# Editing a nanobody against a bacterial acyl carrier protein

The target was a bacterial acyl carrier protein, a small protein that ferries acyl chains between enzymes. Its binding site lay mostly on helices, where exposed hydrophobic side chains were bordered by polar and charged residues.

Target sequence: MTKEKFLEHLEDALQLDYKLSIDANLEDIEEYDSLGLISVIALYNHLFNVNIPGKILRECKNINDLIALIPSEHLES

Starting nanobody (VHH): QVQLVESGGGLVQPGGSLRLSCAASGFTFDKHIMNWVRQPPGKGLEWVSGISKSGKRTVYADSVEGRFTIIRDNDKKMVYLQMTSLKTEDTAVYYCAKDIIYDSLGNILRPEHEGQGTQVTVSS

In silico complex, binder last:
Amino acid sequence: MTKEKFLEHLEDALQLDYKLSIDANLEDIEEYDSLGLISVIALYNHLFNVNIPGKILRECKNINDLIALIPSEHLES
Amino acid sequence: QVQLVESGGGLVQPGGSLRLSCAASGFTFDKHIMNWVRQPPGKGLEWVSGISKSGKRTVYADSVEGRFTIIRDNDKKMVYLQMTSLKTEDTAVYYCAKDIIYDSLGNILRPEHEGQGTQVTVSS
Repeated sequence: MTKEKFLEHLEDALQLDYKLSIDANLEDIEEYDSLGLISVIALYNHLFNVNIPGKILRECKNINDLIALIPSEHLES
Repeated sequence: QVQLVESGGGLVQPGGSLRLSCAASGFTFDKHIMNWVRQPPGKGLEWVSGISKSGKRTVYADSVEGRFTIIRDNDKKMVYLQMTSLKTEDTAVYYCAKDIIYDSLGNILRPEHEGQGTQVTVSS
């Protein structure tokens, strides 16, 4: 999975009506709230078969932090 | 004081439908995510569905997705749960709840506030 494709999945999971920049800060994304975290936890489970704790997701600051949580075997270089 | 009053529960057959209502008061309703949680007999609380402050975004537990619909009316300060294709496994006391709290492992904890609940019984 490419980083760009992951962003598309993230946009869908958060139900955004706009495209995310890879440089985006999560604090600027209104939808990255406690409800959005449920959706993102489900996204990682569905895409990569991993369970990321909500605490770890709340500590993320930007899109690159989220990409760093993708298992390396699932991320294309 | 936060008050949440659930209603609309009852006895239905498998495959049936039911609509739950929740009247909210004592807080700025449109500033909070609202949820439905349920407690099956002899079990702990299970998160069912959540809805964003504006109502634009909805999220469902896998076990109910495609069968349940959460709706809110910020003018009337109401939350609804439209349930269809009900199964015996859906038997529980249903609570509407203000906000979501997570534990250190990322699991959904008991919501900050919940009402008295409304009983849903699905039995043939």

Every structure and binding outcome described here was computed rather than measured. Numbering runs sequentially along each chain, without an antibody scheme, and residues belong to the binder unless marked as the target's.

In the starting model, Ile33, Val59 and Ile100 rested against target Leu35, while Trp47, Ile100 and Ile108 met target Ile38. Arg57 formed a salt bridge with target Asp33. Each trial edited the best design so far, called the template, in or beside its three binding loops, CDR1 to CDR3.

## Trial 1

Ile33 to Val, Lys53 to Pro and Gly106 to Glu, one edit per loop, gave a variant expected to come out ahead of the starting design. Val33 kept the contact with target Leu35. Pro53 grazed target Asp33, whereas the lysine had lacked a steady partner, and Glu106 gave up the glycine's faint contacts.

The binder also shifted, losing the packing of Ile100 and a hydrogen bond from Tyr102 to target Ser34. The gain may have reflected this new placement, but no single edit could be credited. The variant became the template.

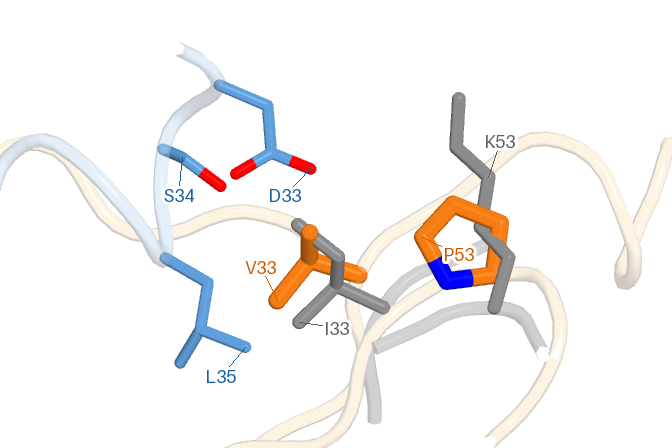
Ile33 to Val and Lys53 to Pro, with old side chains in gray, new ones in orange, and target Asp33, Ser34 and Leu35 in blue. Only one of the repeated predictions is pictured each time, with dashes for its possible hydrogen bonds; the text counts only contacts that most of the models share.

## Trial 2

According to the prediction, the variant with Val33 to Tyr and Asp103 to Phe bound far worse than the template. Val33 had lain against target Leu35, and Asp103 in CDR3 had skimmed target residues 52 to 54. The variant could not be placed reliably, perhaps because one or both rings were too bulky.

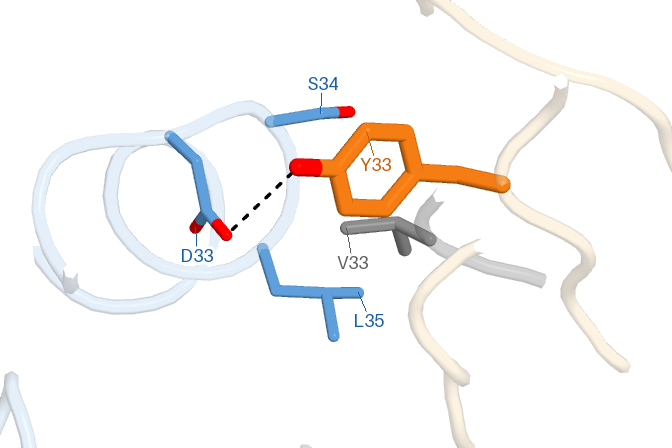
Val33 to Tyr beside target Asp33, Ser34 and Leu35.

## Trial 3

Gly50 to Leu, Ile101 to Tyr and Tyr102 to Phe produced much weaker predicted binding. Gly50 had just reached target Leu35, Ile101 had leaned on target Arg58, and Tyr102 had covered target Ile38. No dependable complex emerged. Phenylalanine retains the ring and could still make Tyr102's backbone hydrogen bond to target Gly54, so crowding at position 50 or 101 seemed the likelier cause.

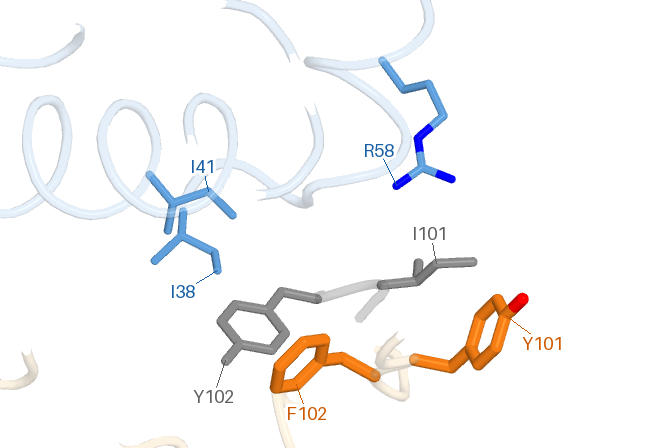
Tyr102 to Phe and Ile101 to Tyr, overlaid on the template's pose, with target Ile38, Ile41 and Arg58.

## Trial 4

Val33 to Ile with Ser54 to Lys was expected to come out about level with the template. Isoleucine reached target Asp33 and Ser34 as well as Leu35, and the Tyr102 backbone gained a hydrogen bond to target Arg58. Position 54 had no lasting contact in either form. The added contacts brought no clear benefit, and the template stayed.

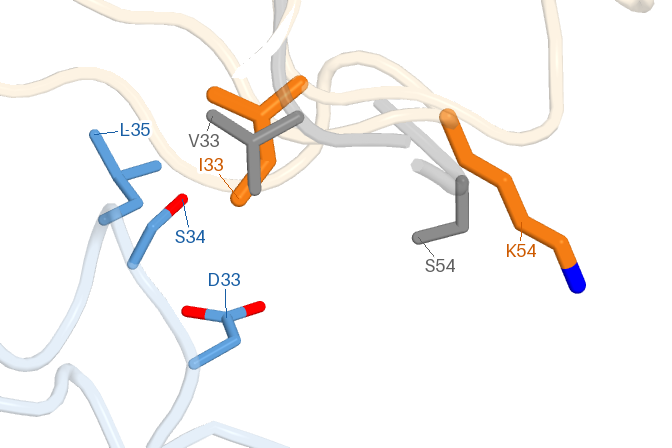
Val33 to Ile and Ser54 to Lys, with target Asp33, Ser34 and Leu35.

## Trial 5

In the prediction, the Arg57 to Tyr variant bound far worse than the template. This CDR2 arginine had lain along target Gln15, Glu31 and Leu35 while pairing its charge with target Asp33. With tyrosine, the binder found no convincing position. This lone edit suggested that the acidic edge of the site needed a long, positive side chain.

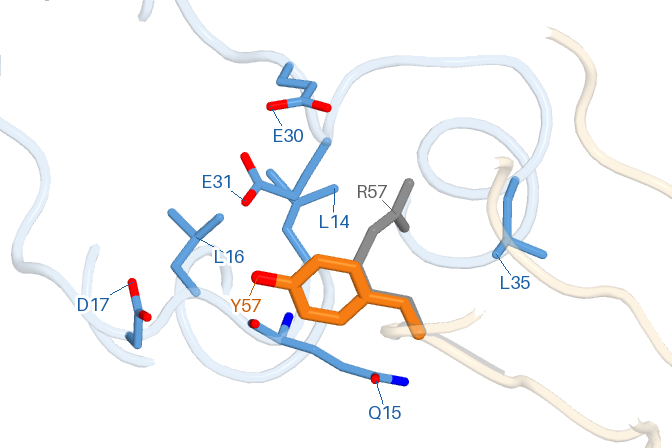
Arg57 to Tyr, overlaid on the template's pose, with target Gln15, Glu31 and Leu35.

## Trial 6

Arg57 to Phe, Tyr102 to Leu and Leu105 to Gln produced much weaker modelled binding, with no trustworthy pose. The edits removed the charge facing target Asp33 and altered the CDR3 side chains that had covered target Ile38, Ile41 and Ala42. Losing the arginine was probably enough, leaving the other edits hard to judge.

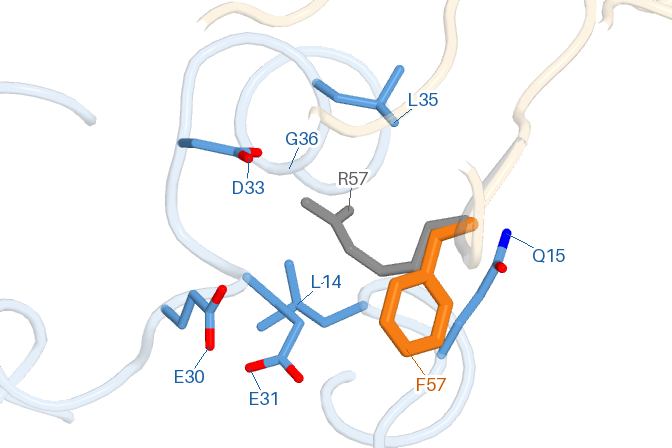
Arg57 to Phe, overlaid on the template's pose, with target Gln15, Glu31 and Asp33.

## Trial 7

Arg57 to Val was expected to fall far behind the template. Again the binder's placement was uncertain. Since a small side chain fared as poorly as the rings, the missing charge and reach toward target Asp33 offered a better explanation than crowding.

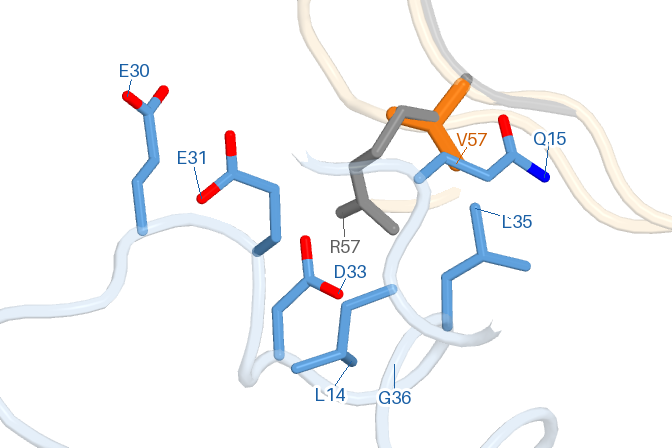
Arg57 to Val, overlaid on the template's pose, with target Gln15, Glu31 and Asp33.

## Trial 8

According to the prediction, the variant with Thr58 to Asn and Asp103 to Val bound worse than the template. The backbone hydrogen bond from position 58 to target Gln15 dwindled to a light touch. Asp103 had brushed target Ile52, Pro53 and Gly54, but valine brushed only the proline. Either edit could have been responsible, since a side chain can influence how its backbone sits.

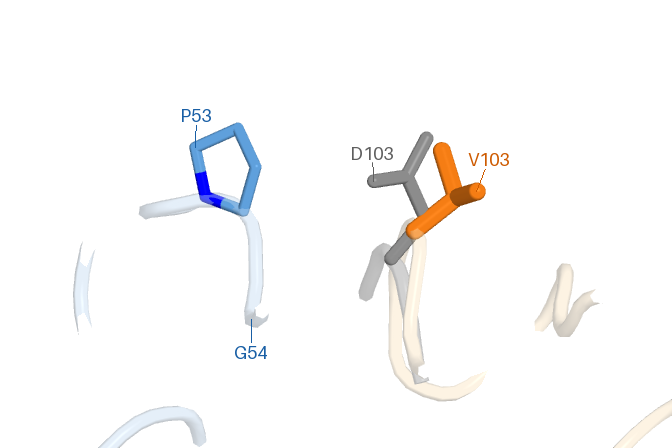
Asp103 to Val beside target Pro53 and Gly54.

## Trial 9

Gly50 to Met, Ser52 to Arg and Pro53 to Asn produced a large drop in predicted binding. The original CDR2 residues had lightly touched target Leu35 or Asp33, and their replacements yielded no reliable arrangement. Long side chains at positions 50 and 52 may have lacked room beside target Leu35.

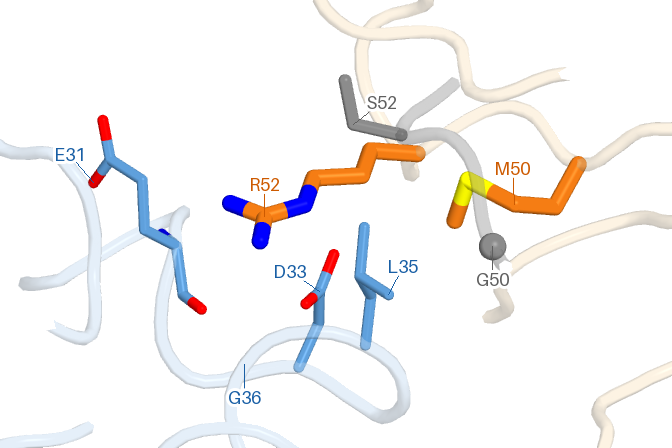
Ser52 to Arg and Gly50 to Met, with target Glu31, Asp33 and Leu35.

## Trial 10

Ile101 to Gln with Leu109 to Glu, both in CDR3, was expected to finish roughly level with the template. Glutamine exchanged packing against target Arg58 for a hydrogen bond to it, apparently an even trade. Position 109 made no steady contact before or after. The template was unchanged.

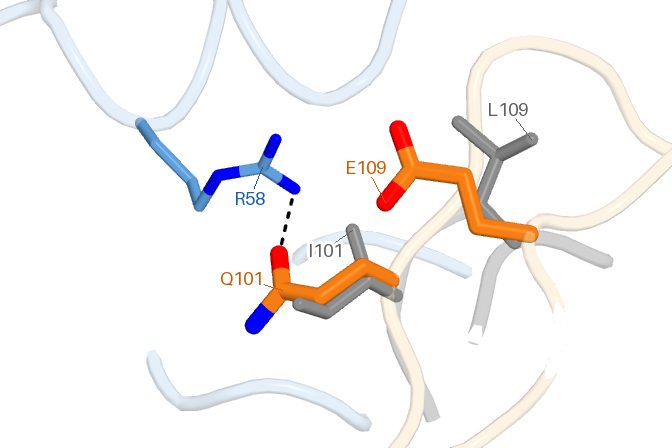
Ile101 to Gln and Leu109 to Glu, with target Arg58.

## Trial 11

The variant with Ile101 to Gln, Tyr102 to Val and Leu105 to Tyr was predicted to bind better than the template. Gln101 lay against target Arg58. Val102 stayed on target Ile38 but lost the backbone hydrogen bond to target Gly54, while position 105 moved from target Ile41 and Ala42 onto Ile38.

Elsewhere, Asp103 gained a hydrogen bond to the backbone of target Gly54, and framework Asp62 gained one to target His46. Shrinking one side chain and enlarging another may have fitted CDR3 more closely around target Ile38. All three edits entered the template.

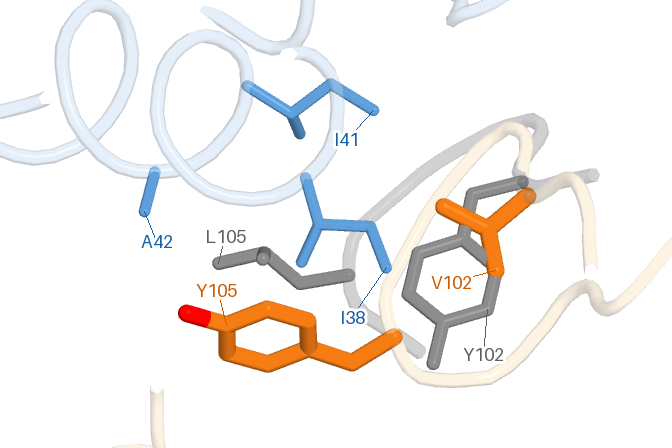
Tyr102 to Val and Leu105 to Tyr, with target Ile38, Ile41 and Ala42.

## Trial 12

Lys56 to Ser, Arg57 to Tyr and Asp99 to Asn produced far weaker computed binding and no credible pose. Lys56 and Asp99 had only grazed target Gln15 and Ser34, respectively, so the lost salt bridge from Arg57 was the main suspect.

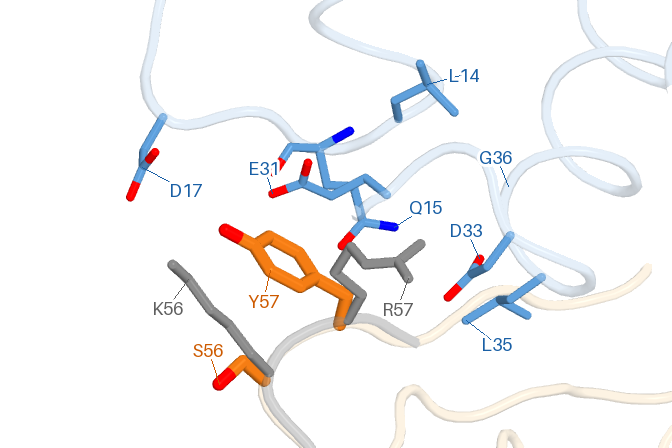
Arg57 to Tyr and Lys56 to Ser, overlaid on the template's pose, with target Gln15, Glu31 and Asp33.

## Trial 13

Arg57 to Tyr alone was expected to land far behind the template. The binder again could not be placed with confidence, so this edit was sufficient to explain the previous result. The revised CDR3 apparently could not compensate for losing the arginine's contacts around target Asp33.

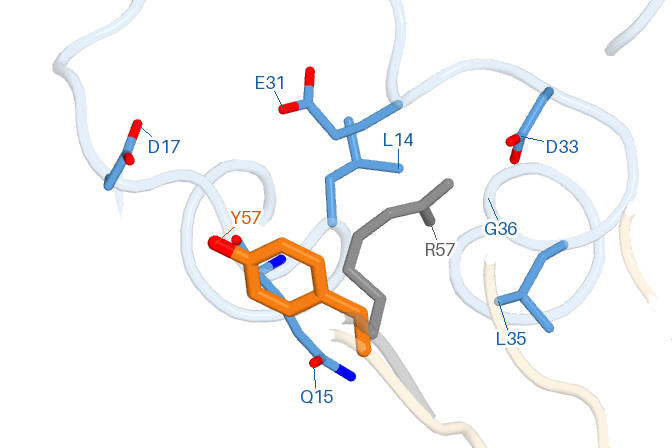
Arg57 to Tyr, overlaid on the template's pose, with target Gln15, Asp33 and Leu35.

## Trial 14

According to the prediction, the variant with Ser52 to Tyr, Arg57 to His and Gln101 to Glu bound far worse than the template. Its pose was unresolved, and each edit had a plausible cost. Tyrosine added bulk near target Leu35, histidine was short and probably neutral opposite target Asp33, and glutamate changed the partner of target Arg58.

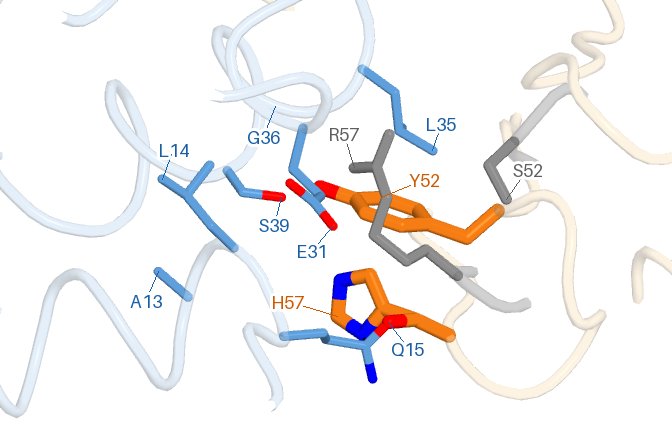
Arg57 to His and Ser52 to Tyr, with target Gln15, Glu31 and Leu35.

## Trial 15

Ile51 to Leu, Arg57 to Leu and Gln101 to Asp produced much weaker predicted binding, without a dependable pose. Ile51 had scarcely met target Leu35. Aspartate might in principle have attracted target Arg58, but any benefit was probably overwhelmed by the loss of the binder's Arg57, whose charge leucine could not supply.

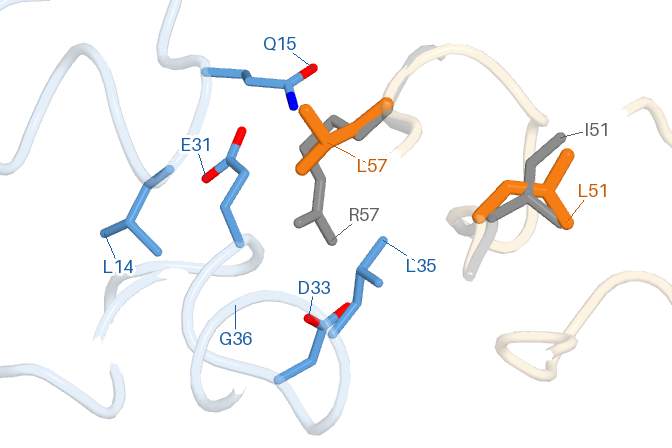
Arg57 to Leu and Ile51 to Leu, overlaid on the template's pose, with target Gln15, Asp33 and Leu35.

## Trial 16

Ser52 to Val, Val102 to Gln and Tyr105 to Lys were expected to leave the design far behind the template. Val52 brushed target Asp33 and Leu35, Gln102 lay against target Ile38 and Ile41, and Lys105 left target Ile38 to hydrogen-bond with target Asn45.

Meanwhile, Arg57 lost contact with target Leu35, Gln101 left target Arg58, and Asp103 lost its hydrogen bond to target Gly54. Polar side chains may have suited the hydrophobic patch poorly and unsettled their neighbours.

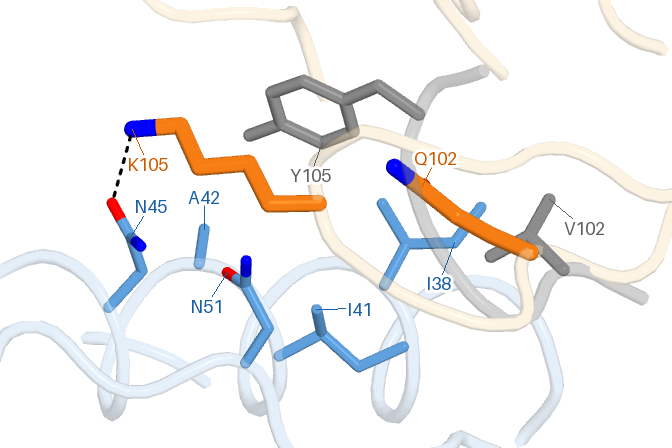
Val102 to Gln and Tyr105 to Lys, with target Ile38, Ile41 and Asn45.

## Trial 17

In the prediction, the variant with Val33 to Ile and Ile100 to Val bound better than the template. The restored Ile33 reached target Asp33 as well as Leu35. Where Ile100 had only skimmed target Ser34, Val100 formed a backbone hydrogen bond, perhaps because a smaller side chain let the loop approach. Ile33 had brought no clear gain in trial 4, but neither edit was tested alone. Both were carried forward.

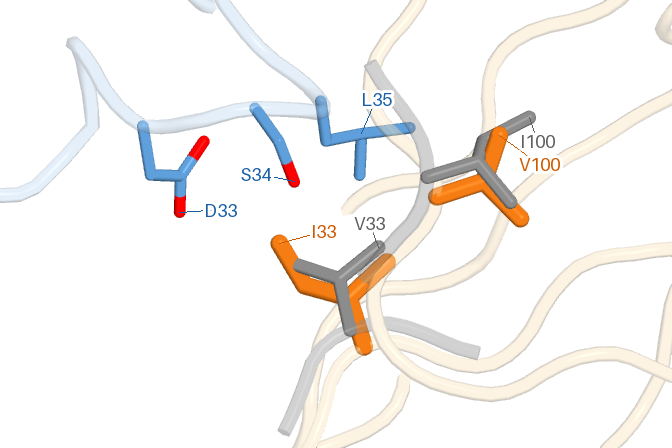
Val33 to Ile and Ile100 to Val, with target Asp33, Ser34 and Leu35.

## Trial 18

Arg110 to Ser produced tighter predicted binding and was kept. Neither residue at this CDR3 position touched the target consistently, so the contacts did not explain the gain.

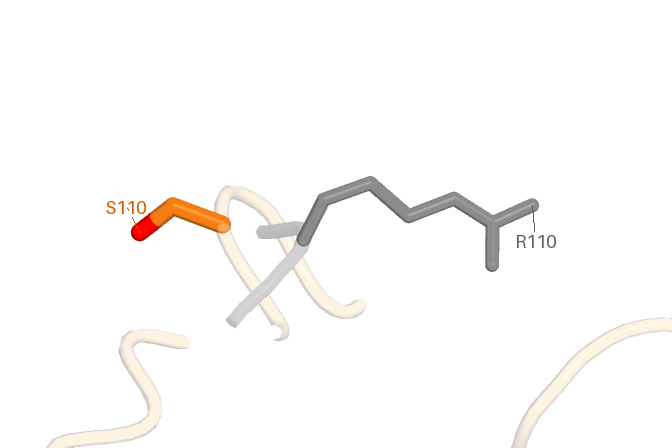
Arg110 to Ser, with no target residue close enough to be drawn.

## The final design

The trial 18 variant was the best overall, with far better predicted binding than the start and a confidently modelled interface.

Final sequence: QVQLVESGGGLVQPGGSLRLSCAASGFTFDKHIMNWVRQPPGKGLEWVSGISPSGKRTVYADSVEGRFTIIRDNDKKMVYLQMTSLKTEDTAVYYCAKDVQVDSYENILSPEHEGQGTQVTVSS

It differed from the start by carrying Pro53, Val100, Gln101, Val102, Tyr105, Glu106 and Ser110.

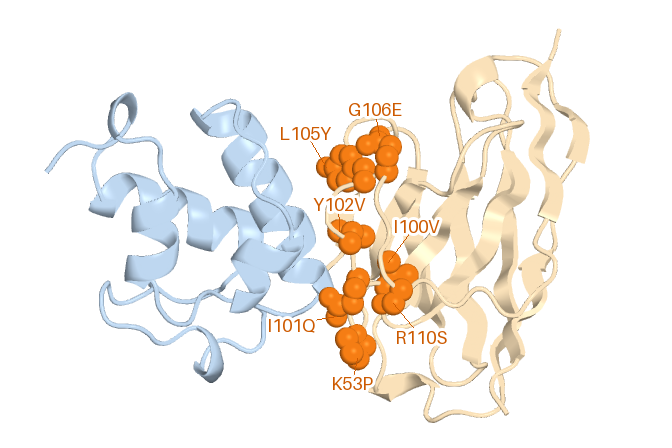
The final complex, with the target in pale blue, the binder in pale orange and side chains that differ from the start as orange spheres.

## What this target wants from a binder

The predictions most clearly favored Arg57, whose long, positive side chain paired with target Asp33 and hydrogen-bonded to the backbone of target Glu31. They also favored hydrophobic cover, with aliphatic Ile33 and Val59 on target Leu35, and Trp47, Val102 and Tyr105 around target Ile38. Trp47 and Val59 were never varied.

Polar groups completed the final modelled interface. Asp103 formed a salt bridge with target Arg58 and hydrogen bonds to the backbone of target Gly54 and Lys55. Further hydrogen bonds joined Gln101 to target Arg58, Asp62 to target His46, and the Thr58 backbone to target Gln15.

Above all, the predictions argued against replacing Arg57. More tentatively, because these edits came in groups, they disfavored bulk at positions 50 and 52, an aromatic ring at 33, hydrophobic residues at 103, and glutamine at 102 with lysine at 105.